# Notebook: a helical minibinder against a HEPN domain-containing protein

The target is HEPN domain-containing protein; the sequence may be one domain of it.

Target sequence: MEIEKKKFEEMLKKAEELRKSGSFDLSMEEDLSIAVMNLVSIEEHLFFTASKTKDSKYLDILNEARGIRKELLGKMIPINEGESWCISKHLLAAAMRIMEVGTKLLSENKKEEAEKMFQNAYHLYSAFWGIRLKLIDVSAGDKSNGGMKGAEENGAKKPWTVEDIVEKLVDCCKE

Starting binder: NISEIIRKAIYRLPEAALTKDYEEVIRVYREIIEELRKEGDPDLDRIAEIVEYGIIFLERRRQ

This is the structural model for those sequences.
Amino acid sequence: MEIEKKKFEEMLKKAEELRKSGSFDLSMEEDLSIAVMNLVSIEEHLFFTASKTKDSKYLDILNEARGIRKELLGKMIPINEGESWCISKHLLAAAMRIMEVGTKLLSENKKEEAEKMFQNAYHLYSAFWGIRLKLIDVSAGDKSNGGMKGAEENGAKKPWTVEDIVEKLVDCCKE
Amino acid sequence: NISEIIRKAIYRLPEAALTKDYEEVIRVYREIIEELRKEGDPDLDRIAEIVEYGIIFLERRRQ
């Protein structure tokens, strides 16, 4: 257990070095986002397990999982981004939950309903990536963002901001 | 013992995601699922299901 925690801390250092160098590895960050989704869901399950068993060891493990998840999410969405950090966690959690619903619908042979759920899960996951990619663009693109003005000049829609993503989520909920 | 199995899993999942390529991440995640399911414990089975949904999500994204 202490060996695994130390090994994990070494891996966090490596990920931070990659991030600071300006390298972006889409494949690694996709895998990392799934690990965050898993940990958020495991945290929720541990809460219910602790309540059911009345065994506080599960709360200790929940706190460890929460700490790991906060570190991982922070590598993609810095905690000082305020609402972006909070919304990103909820987007990933919601995407996972809707994926579970879709999988259960498919097992009940409700293919059309399942596909709609998968599409909804994918939209939420894409919204998370909208936030992540926007933050990458801002931090890396002090010298290059003049190109995005060209899109505005062409009448193309602006790049999505965090506010745009939140607004679309609110629109969806009103329906 | 059940709690220690869970504790091991919460470190192994992110370690694989940070250090492995896609194919190896999937292989490691499936190993974790197998280890969790060996015990026949409902709490471990739920965590295995959670890990499996993550794999399904990745696989559907690549379709």
């Amino acid at each position: 257990m202490e060996i695994e925690k130390k090994k994990f801390e070494e891996m966090l250092k490596k990920a931070e070095e990659l991030r600071k160098s300006g390298s972006f590895d889409l494949s690694m960050e996709e895998d990392l986002s799934i690990a965050v989704m898993n940990l958020v869901s495991i945290e929720e399950h541990l809460f219910f397990t602790a309540s059911k068993t009345k065994d506080s060891k599960y709360l200790d493990i929940l706190n460890e999982a929460r700490g790991i998840r906060k570190e991982l999410l922070g590598k993609m969405i810095p905690i000082n981004e305020g609402e972006s950090w909070c919304i990103s966690k909820h987007l990933l959690a919601a995407a996972m939950r809707i994926m579970e619903v879709g999988t259960k619908l498919l097992s009940e042979n409700k293919k059309e309903e399942a596909e709609k759920m998968f599409q909804n899960a994918y939209h939420l996951y894409s919204a998370f990536w909208g936030i992540r990619l926007k933050l990458i663009d801002v931090s890396a693109g002090d010298k290059s963002n003049g190109g995005m003005k060209g899109a505005e000049e062409n009448g193309a829609k602006k790049p999505w901001t965090v506010e745009d993503i939140v607004e679309k989520l609110v629109d969806c909920c009103k329906e | 013992n059940i709690s220690e199995i869970i504790r091991k899993a919460i470190y192994r999942l992110p370690e694989a995601a940070l250090t492995k390529d896609y194919e190896e991440v999937i292989r490691v995640y499936r190993e974790i699922i197998e280890e969790l399911r060996k015990e026949g414990d409902p709490d471990l089975d739920r965590i295995a299901e959670i890990v499996e949904y993550g794999i399904i999500f990745l696989e559907r994204r690549r379709q």

Every structure here is a computer model, and every effect is judged from the modelled interface; nothing has been measured.

## Candidate 1: Y53F

The first mutation is Y53F, on binder helix 3. In the starting design, the incumbent for now, Y53 packs against the target's E100 and T103. Phenylalanine keeps the ring but loses the hydroxyl.

Once Y53F is in the sequence, predicted affinity will be much lower. The incumbent stays. The model no longer places F53 with confidence, so there are no new contacts to read. The lost polar group may matter beside polar E100 and T103, though the contacts alone don't explain so large a drop.

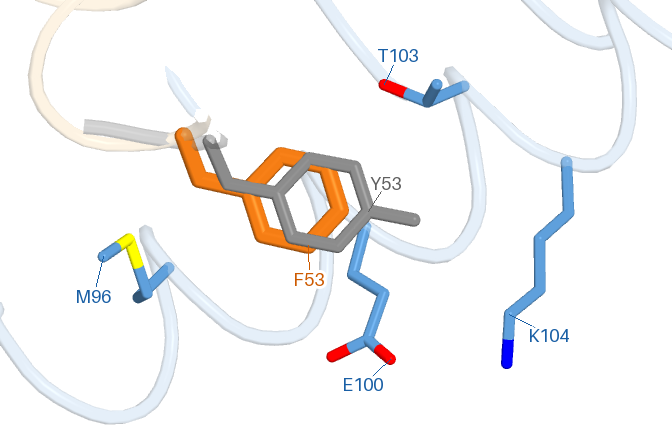
Close-up of Y53F, with the old side chain gray, the new one orange and target residues M96, E100, T103 and K104 blue. Dashes in these pictures mark polar contacts in a single prediction; the discussion ignores those that don't recur across predictions.

## Candidate 2: Y11E

Y11E changes the middle of binder helix 1. Y11 packs on the target's E4, K5, F8 and I68 and hydrogen-bonds to its E64. Glutamate swaps the aromatic ring for a negative charge.

Tried Y11E; binding to the target drops sharply, per model. The mutation is not kept. The variant has no reliable placement at the site. A likely reason is that E11 brings negative charge towards the target's own acids, E4 and E64.

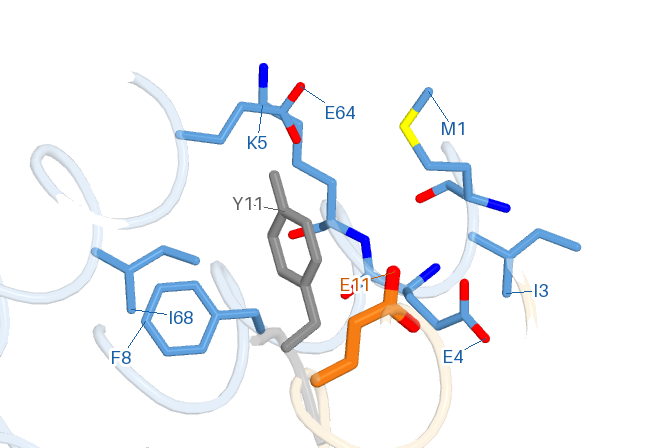
Close-up of Y11E laid onto the earlier design's pose, with target residues M1, I3, E4, K5, F8, E64 and I68.

## Candidate 3: S3F/I47Q

Two mutations come together. S3, near the start of binder helix 1, packs on the target's Y58. I47, on helix 3, packs on the target's I42 and H45. S3F adds a large aromatic ring; I47Q replaces a greasy side chain with a polar one.

Consider S3F/I47Q. Relative to the incumbent, the predicted affinity of this binder for the target is greatly lowered. The incumbent holds its place. Neither new side chain is confidently positioned. Polar Q47 probably suits the target's I42 poorly, but the pair doesn't show which change does the damage.

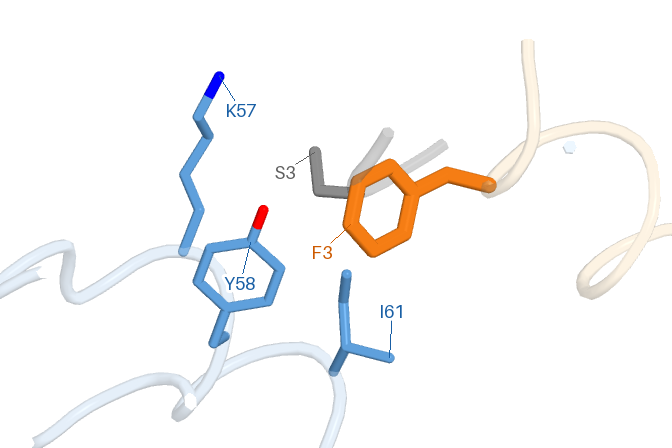
Close-up of S3F laid onto the earlier design's pose, with target residues K57, Y58 and I61.

## Candidate 4: L18E

L18 lies near the end of binder helix 1 and packs on the target's M11 and L32. L18E puts a negative charge in place of that greasy side chain.

The predicted grip of the L18E variant on the target loosens. The candidate is set aside. E18 gains a salt bridge with the target's K75 but gives up the packing on M11 and L32. Elsewhere, binder F57 loses A121 and R61 loses Y122, while I10 gains I42 and K20 gains M28. The new charge pair apparently doesn't repay the lost greasy contact.

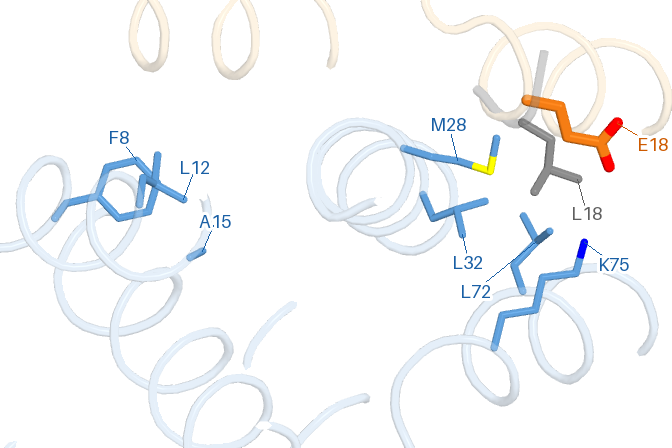
Close-up of L18E, with target residues F8, L12, A15, M28, L32, L72 and K75.

## Candidate 5: Y11R

Position 11 again, this time with a positive charge: Y11R. The incumbent's Y11 still packs on the target's E4, K5, F8 and I68 and hydrogen-bonds to E64.

Basically, Y11R pushes predicted binding downward. The incumbent remains the starting design. The model gives no dependable pose for R11, so any pairing with E64 stays unseen. Arginine lacks the aromatic ring that Y11 sets against F8 and I68, which may be part of the cost.

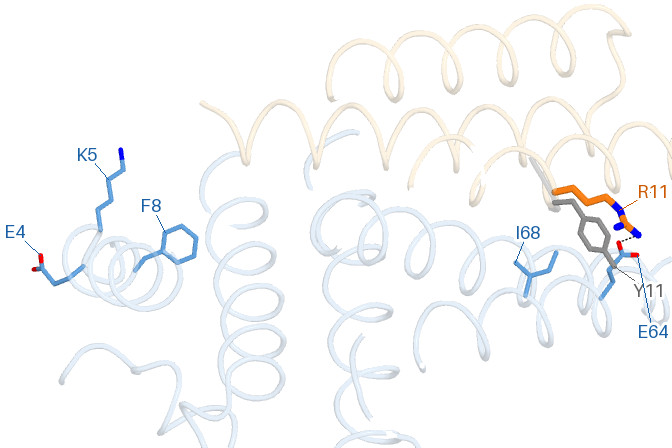
Close-up of Y11R, with target residues E4, K5, F8, E64 and I68.

## Candidate 6: R61V

R61 sits near the end of binder helix 3. It packs on the target's E30 and Y122 and forms a salt bridge with E30. R61V removes the charge and leaves a small greasy side chain.

Once R61V is in the sequence, predicted affinity will be higher. This candidate becomes the incumbent. V61 gives up E30 and packs on the target's Y125. A greasy side chain probably suits that aromatic neighbor, and binder R62 can still pair with E30.

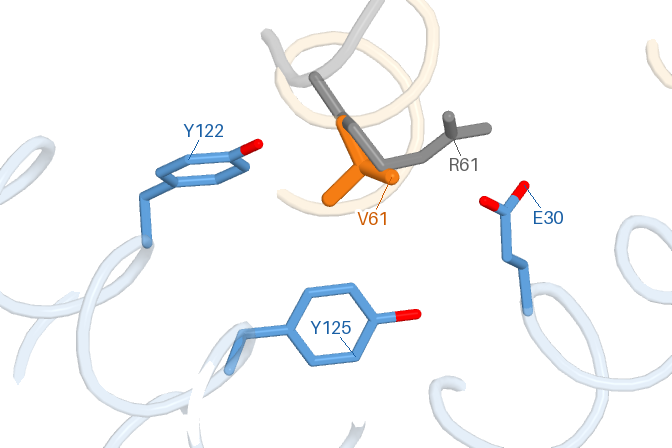
Close-up of R61V, with target residues E30, Y122 and Y125.

## Candidate 7: I6Q

I6, on binder helix 1, packs on the target's L46 and Y58. I6Q offers a side chain of similar reach, but polar.

Tried I6Q; binding to the target falls a long way, per model. The R61V design remains the incumbent. Q6 can't be placed with any certainty. The likely problem is polarity: glutamine is a poor partner for greasy L46 and the ring of Y58.

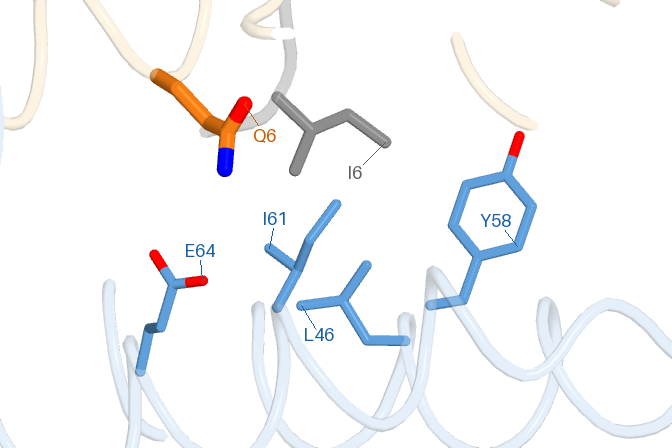
Close-up of I6Q laid onto the earlier design's pose, with target residues L46, Y58, I61 and E64.

## Candidate 8: K20G

K20 lies in the loop after binder helix 1 and has no steady contact with the target. K20G removes its long, charged side chain altogether.

Consider K20G. Relative to the incumbent, the predicted affinity of this binder for the target is raised. The mutation is carried forward alongside R61V. G20 only grazes the target's M28. Elsewhere, binder V25 now packs on D31, the backbone of I50 hydrogen-bonds to N38, and R60 trades M99 for Y122. Losing bulk and charge in the loop may let the binder settle better, but the contacts don't prove it.

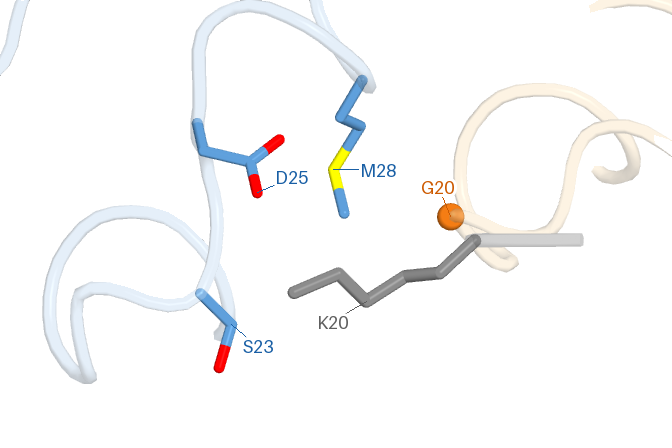
Close-up of K20G, with target residues S23, D25 and M28.

## Candidate 9: A17E/I56M

A17, on binder helix 1, packs on the target's D31 and L32. I56, on helix 3, packs on the target's M99. A17E adds size and negative charge; I56M exchanges one greasy side chain for a longer one.

The predicted grip of the A17E/I56M variant on the target loosens badly. The incumbent is unchanged. Neither new residue has a trustworthy position. E17 would bring negative charge near the target's D31, a plausible source of trouble, but I56M is never tested alone and can't be cleared.

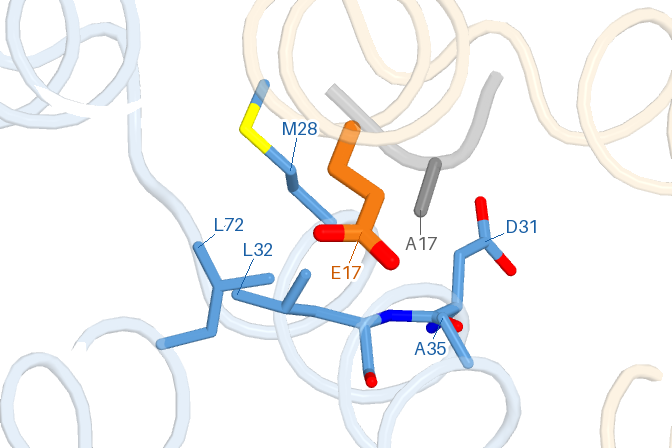
Close-up of A17E laid onto the earlier design's pose, with target residues M28, D31, L32, A35 and L72.

## Candidate 10: S3Y

In the incumbent, S3 makes only faint contact with the target's K57, Y58 and I61. S3Y gives this position a large aromatic side chain with a hydroxyl.

Basically, S3Y pushes predicted binding nowhere. It is not carried forward. Y3 hydrogen-bonds to the target's D55 and packs on D55, K57, Y58 and I61. Binder I6 also gains I61, K8 gains E4 and Y11 gains K5, while D43 loses a hydrogen bond to H45. More contact brings no predicted benefit, and the contacts don't say why.

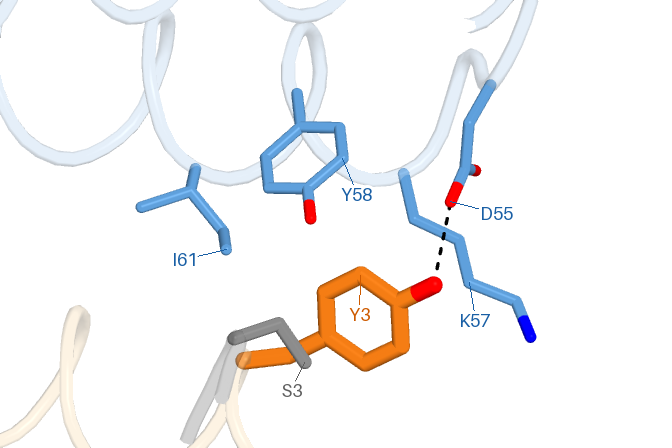
Close-up of S3Y, with target residues D55, K57, Y58 and I61.

## Candidate 11: L18N/R62N

Binder L18 now packs on the target's own L18. R62, near the end of binder helix 3, forms salt bridges with the target's E30 and D31 and hydrogen-bonds to S27, including its backbone. L18N and R62N put small, neutral, polar side chains at both places.

Once L18N/R62N is in the sequence, predicted affinity will be far lower. The incumbent stays. N18 has only loose contact with M28, L32, L72 and K75, and N62 keeps a trace of E30. Binder I50, I56 and R60 also lose contacts with N38, M99 and Y122 respectively. Neutral N62 can't replace R62's charge pairs, but either mutation could share the blame.

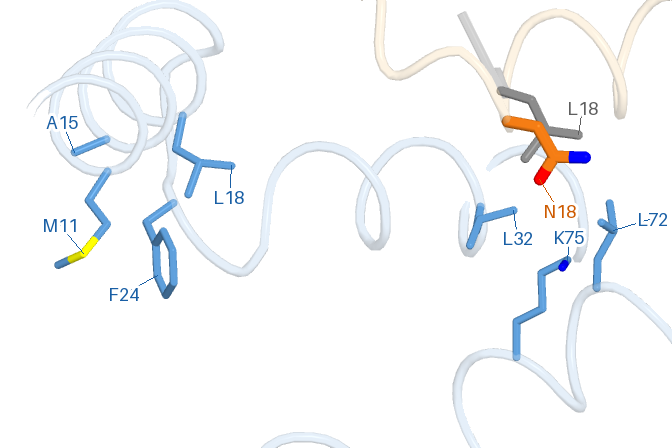
Close-up of L18N, with target residues M11, A15, L18, F24, L32, L72 and K75.

## Candidate 12: Y11K/V51Y

Binder Y11 packs on the target's E4, K7, F8 and I68, and hydrogen-bonds to E64 and to the backbone of E4. V51, on helix 3, only brushes the target's N38. Y11K trades the ring for a positive charge, while V51Y adds a large ring.

Tried Y11K/V51Y; binding to the target drops steeply, per model. Neither mutation is kept. The model commits to no pose for either residue. K11 loses the aromatic surface, and Y51 may be too bulky for its place; the two effects can't be separated.

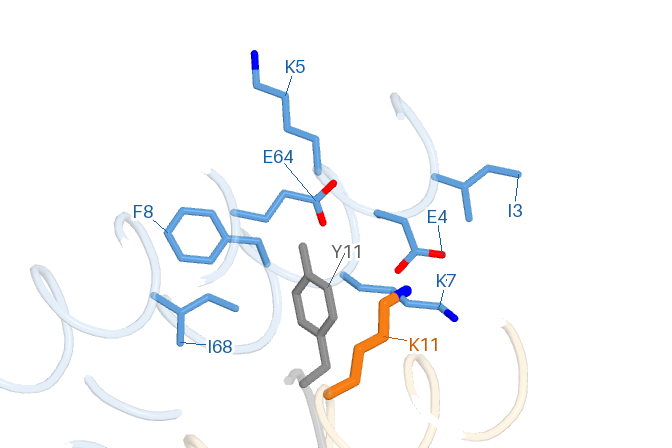
Close-up of Y11K laid onto the earlier design's pose, with target residues I3, E4, K5, K7, F8, E64 and I68.

## Candidate 13: Y11R/D43V

Y11 has the same contacts as in the previous entry. D43, at the start of binder helix 3, packs on the target's H45, hydrogen-bonds to H45 and T49, and forms a salt bridge with K52; its backbone also bonds to H45. Y11R brings a positive charge, and D43V swaps a charge for a small greasy side chain.

Consider Y11R/D43V. Relative to the incumbent, the predicted affinity of this binder for the target is raised. Both mutations join R61V and K20G in the new incumbent. R11 barely reaches I68. V43 keeps the backbone bond and packs on H45 and T49, and binder I6 gains I61. Since Y11R alone lowers predicted binding in the starting design, D43V may supply the benefit, but it is never tried alone.

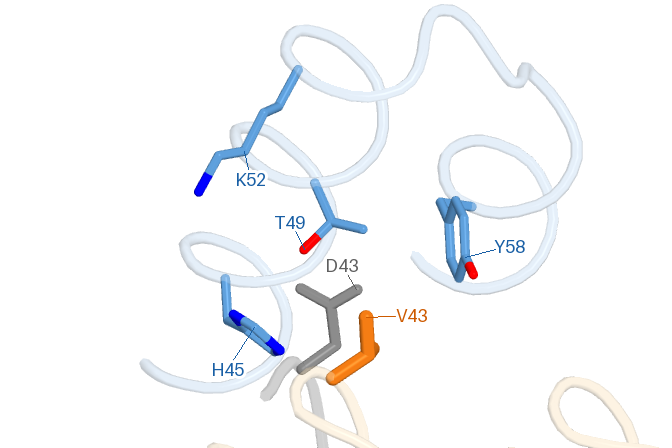
Close-up of D43V, with target residues H45, T49, K52 and Y58.

## Candidate 14: R60T

R60, late in binder helix 3, packs on the target's F118. R60T leaves a shorter, uncharged side chain.

The predicted grip of the R60T variant on the target neither tightens nor loosens. The incumbent keeps its arginine. T60 has no steady contact with the target, while binder F57 gains A121. The packing on F118 seems to contribute little.

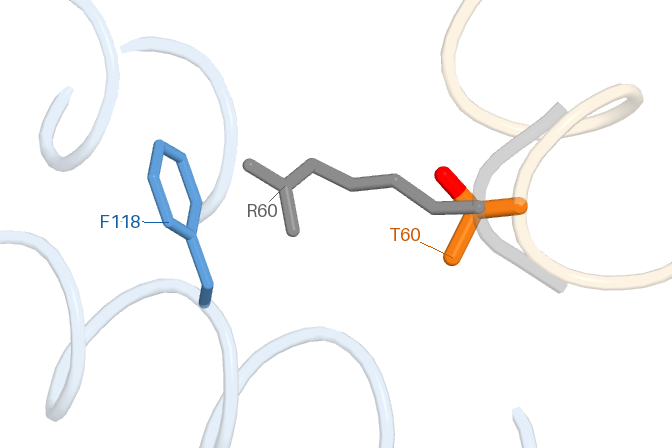
Close-up of R60T, with target residue F118.

## Candidate 15: R7F/F57M

R7, on binder helix 1, packs on the target's I61 and E64 and forms a salt bridge with E64. F57, on helix 3, packs on the target's I34, M37, A95, M96, M99 and Y125. R7F gives up a charge; F57M gives up an aromatic ring.

Basically, R7F/F57M pushes predicted binding far downward. Neither is carried forward. F7 still packs on I61 and E64, without the salt bridge. M57 keeps I34, M37, M99 and Y125 but loses A95 and M96. Both losses are plausible causes, and no single variant separates them.

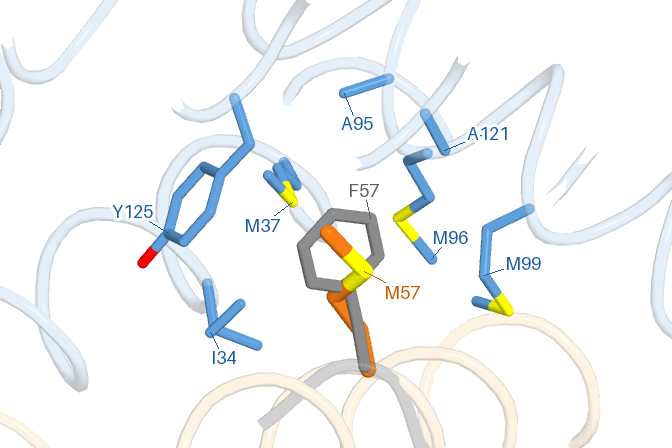
Close-up of F57M, with target residues I34, M37, A95, M96, M99, A121 and Y125.

## Candidate 16: V43N

The incumbent's V43 packs on the target's H45 and T49, and its backbone hydrogen-bonds to H45. V43N makes the side chain polar but uncharged.

Once V43N is in the sequence, predicted affinity will be much lower. Valine stays. N43 keeps the backbone bond and T49 but loses its packing on H45. New contacts elsewhere, from binder G20 and R62 to S27 and from V61 to F8, don't rescue it. Asparagine probably falls between two stools, with neither valine's greasy surface nor the charge D43 used with K52.

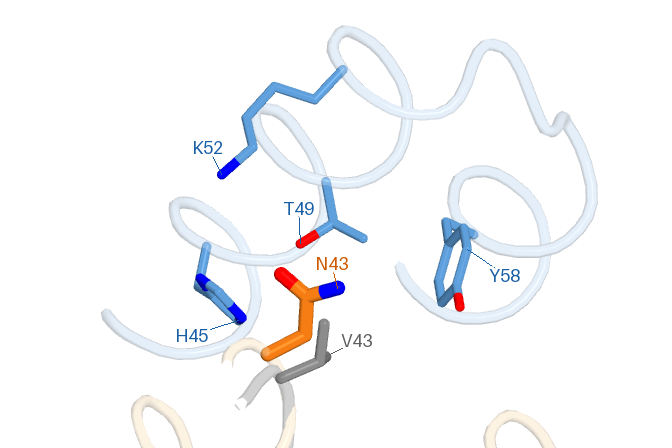
Close-up of V43N, with target residues H45, T49, K52 and Y58.

## Candidate 17: S3E

S3 lightly touches the target's K57 and I61. S3E adds length and a negative charge.

Tried S3E; binding to the target holds steady, per model. The incumbent keeps serine. E3 packs on I61 but sits close to D55, another negative charge. The backbone of binder Q63 gains a hydrogen bond to the target's K20, and R7 loses its packing on E64. Repulsion from D55 may cancel what the extra contact offers.

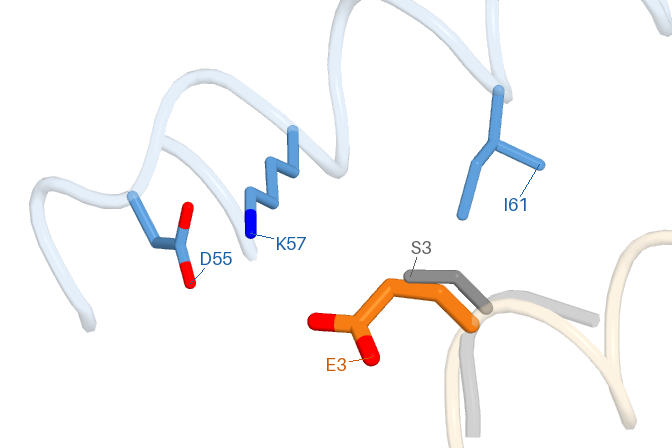
Close-up of S3E, with target residues D55, K57 and I61.

## Candidate 18: I6Q/L13K

I6 now packs on the target's L46, Y58 and I61. L13, also on binder helix 1, lightly touches the target's A35, N38, L39 and I42. I6Q and L13K replace two greasy side chains, one with a polar group and one with a positive charge.

Consider I6Q/L13K. Relative to the incumbent, the predicted affinity of this binder for the target is greatly lowered. Both are rejected. Neither residue is placed confidently. I6Q alone fails just as heavily in an earlier incumbent, so it is a strong suspect; the share due to L13K is unknown.

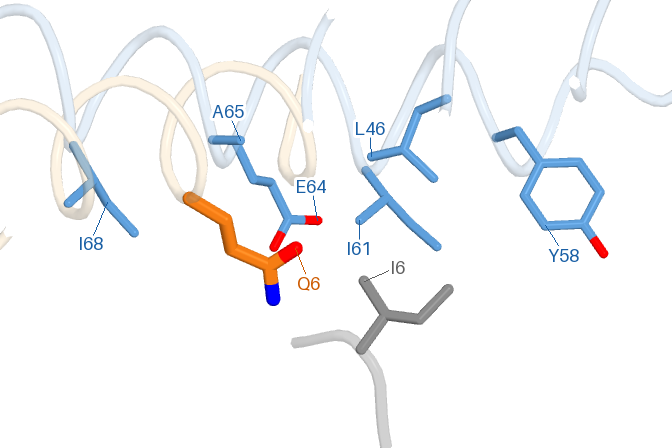
Close-up of I6Q laid onto the earlier design's pose, with target residues L46, Y58, I61, E64, A65 and I68.

## The overall best

The best design is the incumbent from candidate 13, carrying Y11R, K20G, D43V and R61V. Its predicted binding is far better than the starting design's.

Final binder: NISEIIRKAIRRLPEAALTGDYEEVIRVYREIIEELRKEGDPVLDRIAEIVEYGIIFLERVRQ

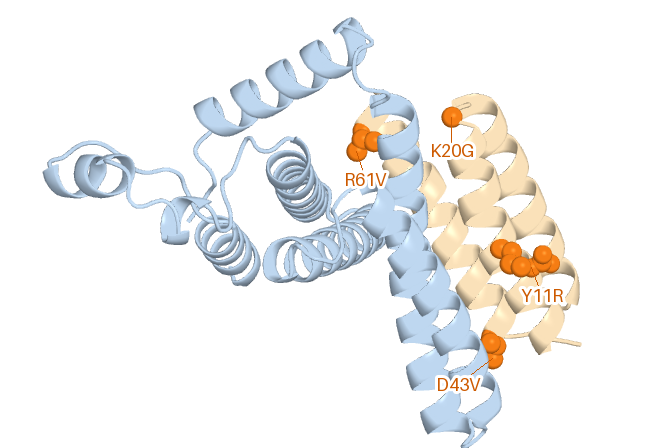
The whole final complex, with the target pale blue, the binder pale orange and the side chains that differ from the start as orange spheres.

## What this target wants from a binder

The predictions favor greasy side chains along the faces of binder helices 1 and 3. I6 is the clearest case: it meets the target's L46, Y58 and I61, and glutamine there fails alone and in a pair. L18 should also stay greasy, since glutamate costs binding even with a salt bridge to K75. F57 fills a broad pocket of I34, M37, A95, M96, M99 and Y125; keeping its ring looks wise, though its only test came with R7F. I10, I47 and I50 add greasy contact too, with I47 tested only in a pair.

At position 61, a small greasy residue beside Y122 and Y125 is favored over arginine. At 43, valine is clearly preferred to asparagine, while its edge over aspartate rests on a paired change. Y53 should keep its hydroxyl.

Positive charge belongs where the target is acidic: R62 faces E30 and D31, R46 faces E100, and R7 faces E64. These pairings look worth keeping, although none is tested in isolation. Position 11 is less settled: glutamate is strongly disfavored, and arginine is accepted only alongside D43V. Glycine is favored at 20, in the loop.

Positions 3 and 60 are forgiving, so extra contacts there promise little. What to avoid is polar or charged replacement of the greasy core, and negative charge near the target's acids.